# Fitting a minibinder to a bacterial RNase H domain

How can one small protein satisfy a surface where acidic, basic and hydrophobic side chains sit close together? That is the problem this bacterial RNase H type-1 domain-containing protein poses for a 66-residue helical minibinder.

Target: MVEDITPPKRIVLIFDGGSRGNPGPAYGSYRLELPDLPPMDRSIEFEEPLTNNQAEYRTLLAALETLVELLEQRGTPTHGTILEIQTDSELVARQLSGVYKVRNPKLQPLYDRVRALLARFDHWEVHWQPREVIYQYFGH

Starting binder: QPEVSEDFKQDVMQFFLEQFDSHDKPNEEAVEKALKKYADEKKFSEEQKLAAKEVMKEFIKERRAQ

The predicted pose of the binder on its target:
Amino acid sequence: MVEDITPPKRIVLIFDGGSRGNPGPAYGSYRLELPDLPPMDRSIEFEEPLTNNQAEYRTLLAALETLVELLEQRGTPTHGTILEIQTDSELVARQLSGVYKVRNPKLQPLYDRVRALLARFDHWEVHWQPREVIYQYFGH
Amino acid sequence: QPEVSEDFKQDVMQFFLEQFDSHDKPNEEAVEKALKKYADEKKFSEEQKLAAKEVMKEFIKERRAQ
Repeated sequence: MVEDITPPKRIVLIFDGGSRGNPGPAYGSYRLELPDLPPMDRSIEFEEPLTNNQAEYRTLLAALETLVELLEQRGTPTHGTILEIQTDSELVARQLSGVYKVRNPKLQPLYDRVRALLARFDHWEVHWQPREVIYQYFGH
Repeated sequence: QPEVSEDFKQDVMQFFLEQFDSHDKPNEEAVEKALKKYADEKKFSEEQKLAAKEVMKEFIKERRAQ
């Protein structure tokens, strides 16, 4: 098969997760912005209690799973896509960018799953954003 | 084997980021109280306590700059 030489597509993934009580009842929201589609917004209510950071990673993981499935359904290869991730979580942003090692054993399996999905993209970036910017999308 | 390594400082910062997520705007008293409890639990040396207080100042500074 001849390799596809289509210019890379830029996708924006915005997410926020949290819990009440840390750990406690946990929730998340994410938004996917693909060039040829209206924005896709989703909300999650997690069944088990989570820490805030577990909820962040679980939300990002769900967003990445939805994104990969969507790209597969539309015939768009992940290796031809530039993925921009936006979060107000300093911890997640620093761990994904390699500034911090993941030291919490409860976060390590979630981090590993996220990195496995990210490895499908030729290029991805994580951008930290102030809470006020993320809050405008989800109200949390 | 220094008592205060970059790994130690990073562990202290990650402790703060786990205690006070992006939705929190903690006051300095709350952050100091959390650090004291953590330092007692982990039995920090005096050198480690001083370094952890410097990490705490950086954490508070970063949260106030947001």

Every structure and every change in binding here is computed, not measured.

Initially, binder helix 1 lies against target L91, Y100 and R103, the following loop reaches target D16 and D88, and helix 3 meets target E90 and R94. Each candidate mutates the incumbent, the best binder so far.

## D7->E/D21->G/S22->G

Problem: Does D7->E/D21->G/S22->G bring stronger predicted binding than the starting design's?

Solution: No, the two are about level, and the start remains incumbent. In helix 1, the longer E7 forms salt bridges with target K101 as well as R103. The loop glycines give up hydrogen bonds to target N52 and D88, so gains and losses may cancel.

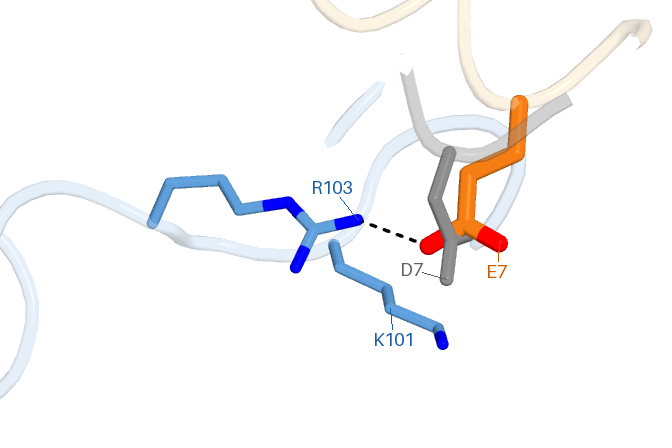
D7->E near target K101 and R103, with the old side chain gray, the new orange and target residues blue. Each close-up shows one of several predicted models, with close polar atoms joined by dashes; the text goes by what most predictions agree on, which may be fewer bonds.

## D7->N/E18->N

Problem: Does D7->N/E18->N tighten or loosen the modelled complex?

Solution: It loosens it. N7 trades a salt bridge with target R103 for a hydrogen bond, and N18 hydrogen-bonds to target N53 instead of N104. Removing two negative charges from helix 1 plausibly suits this basic stretch poorly.

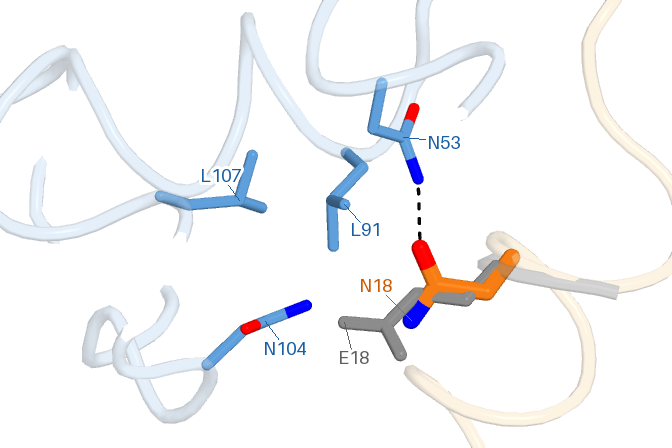
E18->N near target N53, L91, N104 and L107.

## E18->D/H23->W/R63->E

Problem: If E18->D/H23->W/R63->E were built, would it outbind the incumbent?

Solution: Probably not; it is predicted to fall far short. No reliable placement emerges, so new contacts are unknown. The mutations shorten target N104's hydrogen-bond partner, put bulk beside target D16, and turn target E90's positive partner negative; any could be responsible.

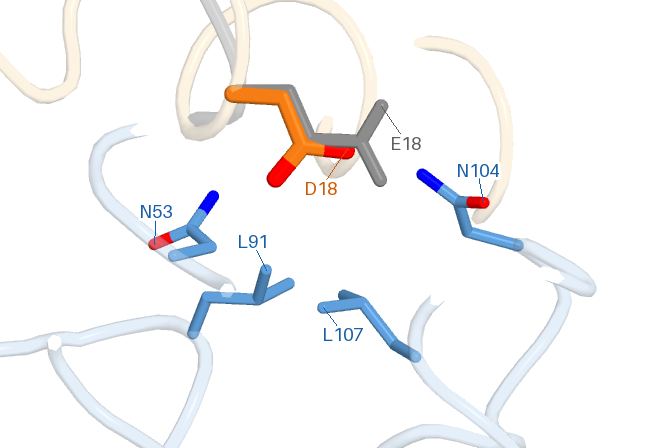
E18->D overlaid on the incumbent's pose, near target N53, L91 and N104.

## Q10->H/H23->K/E62->K

Problem: Before Q10->H/H23->K/E62->K goes on the order sheet, is it expected to hurt binding?

Solution: No, it helps in the prediction and becomes the incumbent. Loop residue K23 turns a hydrogen bond with target D16 into a salt bridge. In helix 3, K62 pairs with target E90, whereas E62 paired with target R94. H10 still rests on target Y100. Matching the acids may outweigh the lysines' proximity to target R131 and R94, though no mutation is tested alone.

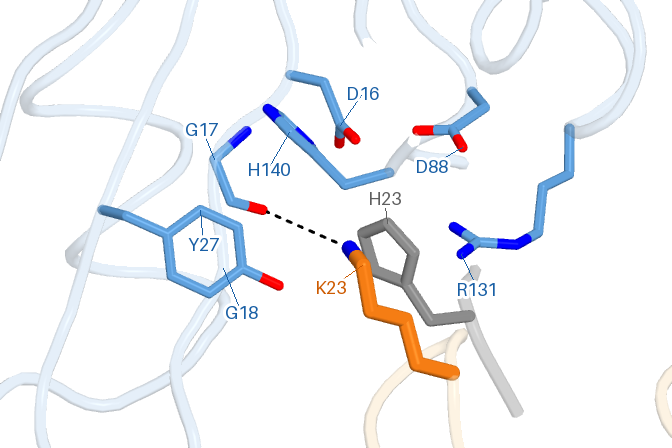
H23->K near target D16, G17, D88 and R131.

## Q14->N/L17->F

Problem: Any predicted binding benefit from Q14->N/L17->F?

Solution: None; the pair is a large liability, leaving no trustworthy complex. In helix 1, Q14 hydrogen-bonds to target Q95 and the K101 backbone, while L17 leans on target E90 and L91. Shortening one while enlarging the other may upset their shared fit.

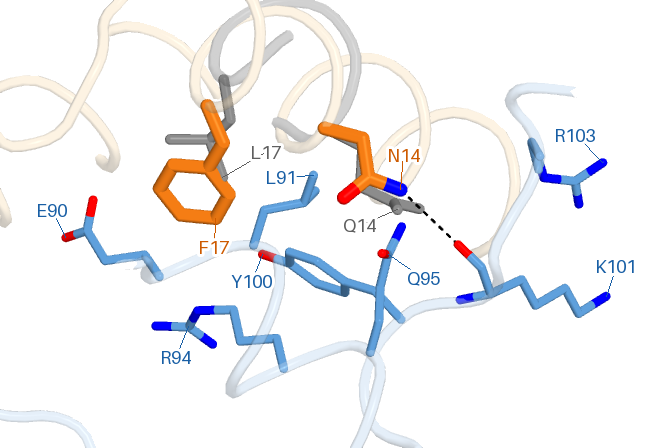
Q14->N/L17->F near target E90, L91, Q95 and Y100.

## L17->I/E18->D

Problem: Does L17->I/E18->D strengthen predicted binding over the incumbent's?

Solution: No, it weakens sharply, and the binder's position becomes uncertain. Isoleucine branches close to the backbone and may fit target L91 poorly, while aspartate may not reach target N104 as E18 does. Both also favor helices less than the residues they replace.

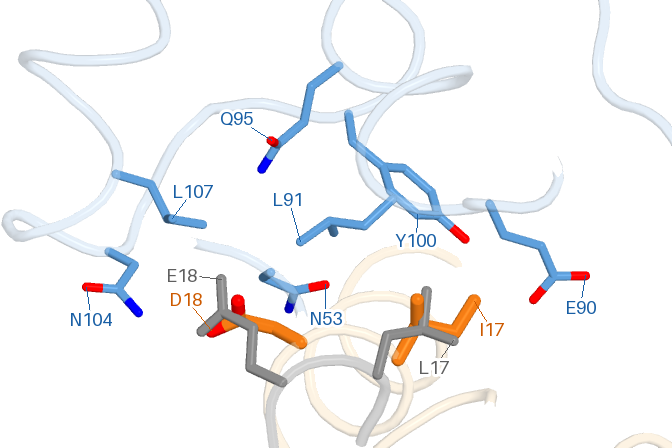
L17->I/E18->D near target E90, L91 and N104.

## Q14->N/S22->G

Problem: In the model, does Q14->N/S22->G tighten or loosen the complex?

Solution: It tightens it, and both mutations carry forward. N14 keeps the hydrogen bonds to target Q95 and K101 but leaves target L91. Binder E18 now settles against that leucine and hydrogen-bonds to target Q95 and the R103 backbone, perhaps using room freed by the shorter amide. In the loop, S22 has no steady contact to lose, and G22 only grazes target N52.

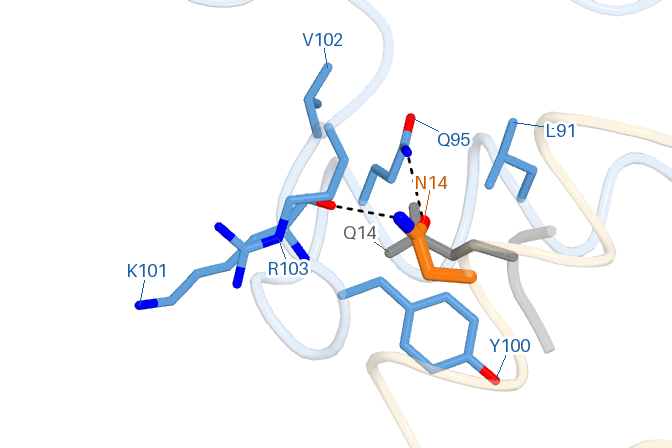
Q14->N near target L91, Q95, Y100 and K101.

## P2->N/L17->F/D21->G

Problem: Once built, would P2->N/L17->F/D21->G beat the incumbent?

Solution: Probably not; predicted binding is much weaker. Binder position 2 stays off the interface, and G21 loses a backbone hydrogen bond to target N22. F17 retains leucine's contacts with target E90, L91 and Y100, but binder R63 loses its salt bridge to that glutamate.

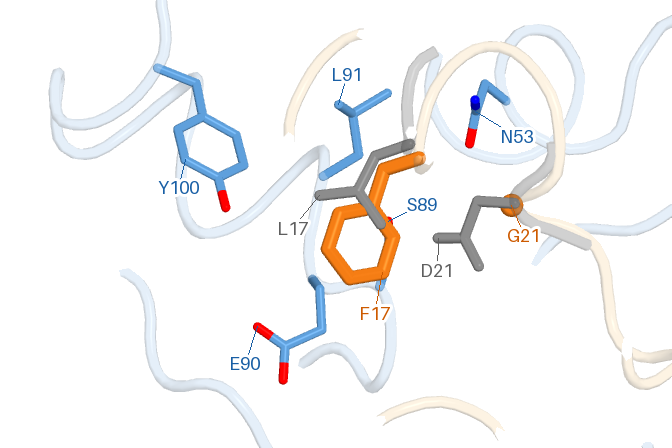
L17->F/D21->G near target N53, E90, L91 and Y100.

## D7->E/L17->F

Problem: Before we order D7->E/L17->F, should we expect it to hurt?

Solution: Yes, modelled binding suffers badly. D7 has no steady contact, and E7 merely brushes target K101. F17 again keeps leucine's partners while the bridge from binder R63 to target E90 disappears. Perhaps the ring and the arginine compete for space there.

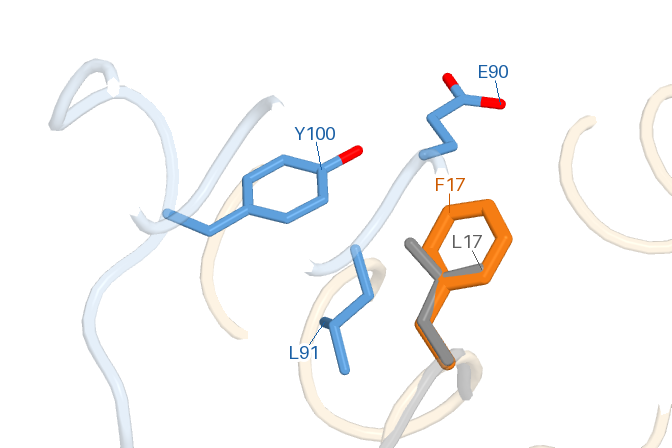
L17->F near target E90, L91 and Y100.

## L17->F/D21->G

Problem: Any computed gain from L17->F/D21->G?

Solution: None; it carries a heavy penalty. F17 touches target E90 and L91 but loses target Y100, and G21 drops the bond to target N22. Binder R63 once more parts from target E90, suggesting that these surroundings accommodate the ring poorly.

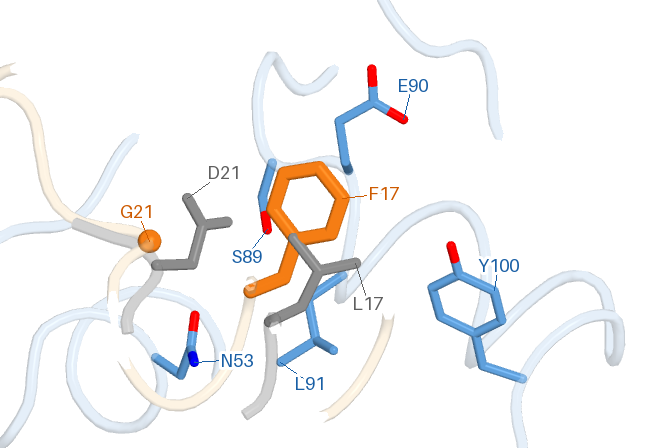
L17->F/D21->G beside target N53, S89, E90, L91 and Y100.

## P2->N/K25->P

Problem: Does P2->N/K25->P yield stronger predicted binding than the incumbent's?

Solution: No, it weakens. Neither loop position contacts the target steadily, before or after. Binder D21 gains contacts with target T51 and N52 while binder R63 loses its salt bridge, but the contacts offer no direct explanation.

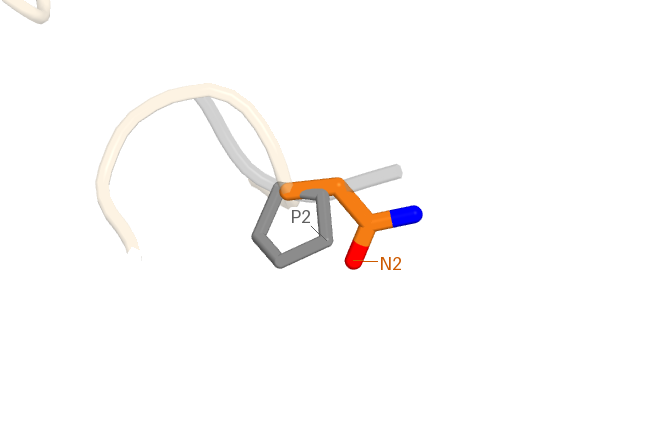
P2->N, with no target residue near enough to draw.

## L17->M/E18->F/K62->N

Problem: Does L17->M/E18->F/K62->N make the computed complex tighter or looser?

Solution: Much looser, with no dependable arrangement. Phenylalanine cannot reproduce E18's hydrogen bonds to target Q95 and the backbone of target R103 and N104. N62 lacks the charge to pair with target E90, and M17 puts a more flexible chain in leucine's place. Their shares of the loss are inseparable.

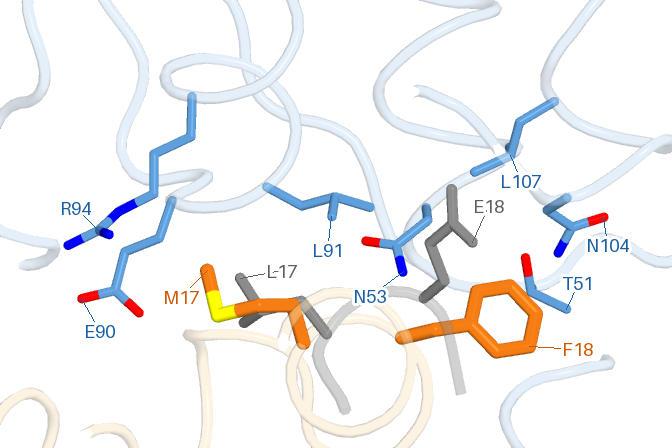
L17->M/E18->F near target E90, L91, N104 and L107.

## D21->G/Y38->W/R63->M

Problem: Suppose we build D21->G/Y38->W/R63->M; would it bind better than the incumbent?

Solution: Yes, the prediction favors it, and it takes over. G21 keeps the backbone hydrogen bond to target N22, which needs no side chain. Position 38, in binder helix 2, has no steady target contact either way. M63 surrenders the salt bridge to target E90, perhaps affordably because binder K62 supplies another. Binder E18 and K23 add contacts with target N53 and R131, respectively, but the cause of the gain is unclear.

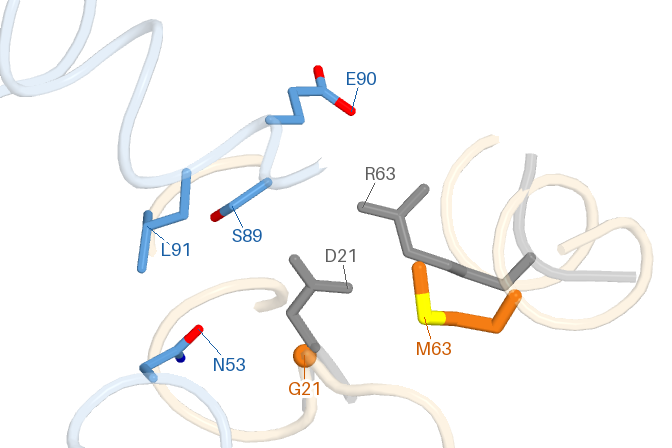
D21->G/R63->M near target N53, S89, E90 and L91.

## E18->R/F20->M

Problem: Before ordering E18->R/F20->M, do we predict any harm to binding?

Solution: Yes, severe harm, and no convincing bound arrangement appears. In helix 1, F20 only skims target N22, whereas E18 is extensively engaged. The likelier culprit is therefore R18, which replaces a hydrogen-bond acceptor with a positive donor beside target R103.

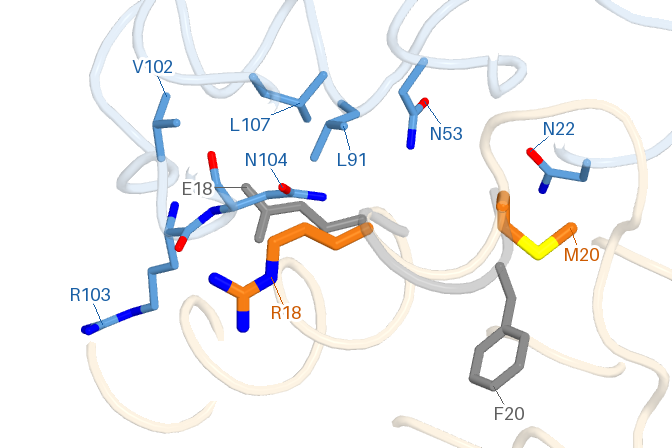
E18->R/F20->M overlaid on the incumbent's pose, near target N22, R103 and N104.

## L17->F/K25->P

Problem: Any binding benefit from L17->F/K25->P?

Solution: Yes, a predicted benefit, making this the incumbent. F17 covers target E90, L91 and Y100 as leucine does. P25 makes no steady target contact but may stiffen the loop, where binder K23 gains a salt bridge to target E56.

Both mutations also appear in losing candidates, so context seems decisive. With binder R63 replaced, the ring may have no competitor near target E90, although binder P25 or W38 could matter too.

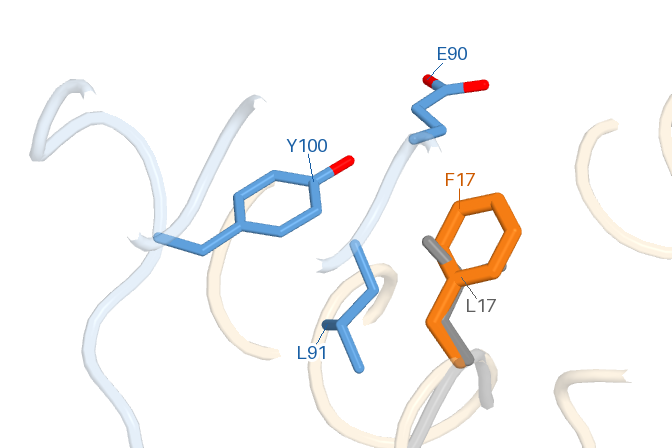
L17->F beside target E90, L91 and Y100.

## N14->I/E18->V/K23->Y

Problem: Does N14->I/E18->V/K23->Y improve on the incumbent's predicted binding?

Solution: No, it drops steeply, and the binder cannot be placed reliably. I14 and V18 lack the polar groups that engage target Q95 and the nearby backbone. Y23 cannot replace lysine's salt bridges to target D16, E56 and D88. Each loss plausibly contributes.

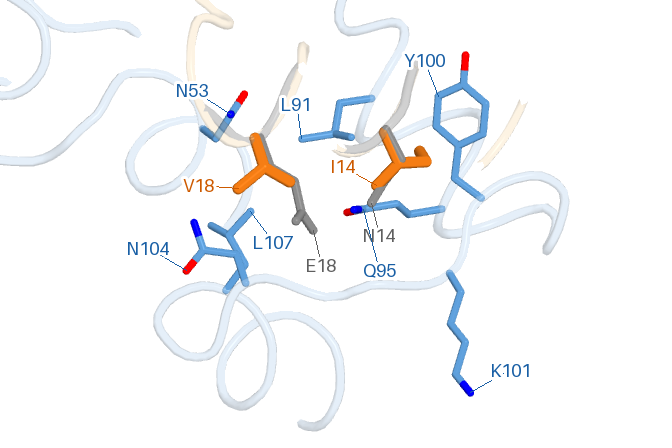
N14->I/E18->V overlaid on the incumbent's pose, near target Q95, Y100, K101 and N104.

## What this target wants

The best design carries Q10->H/Q14->N/L17->F/D21->G/S22->G/H23->K/K25->P/Y38->W/E62->K/R63->M. It is predicted to bind far better than the start, with a confidently modelled interface.

Final binder: QPEVSEDFKHDVMNFFFEQFGGKDPPNEEAVEKALKKWADEKKFSEEQKLAAKEVMKEFIKKMRAQ

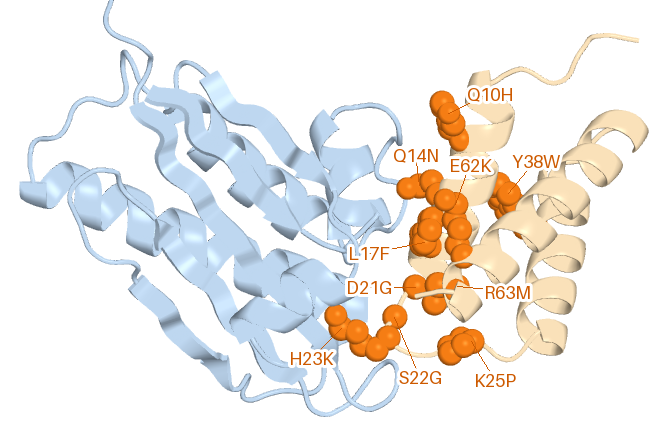
The final complex, with the target pale blue, the binder pale orange and side chains differing from the start as orange spheres.

The predictions favor a helix that covers target Y100 with binder H10, M13, N14 and F17, while binder D11 pairs with target R103. Binder position 14 suits a short amide facing target Q95. Position 17 suits a hydrophobic side chain: leucine, or phenylalanine in the final design's surroundings. At binder position 18 they favor glutamate, which reaches target Q95 and the backbone of target R103 and N104.

Beyond that helix, they favor a loop with glycines at 21 and 22 and lysine at 23, facing target D16, E56 and D88, plus lysine at binder position 62 for target E90.

They disfavor combining binder F17 with R63, and every candidate that replaces binder E18. Aromatic replacements at binder position 23 also lose, but only alongside E18 mutations. Because every candidate changes several residues, these preferences are inferred from combinations.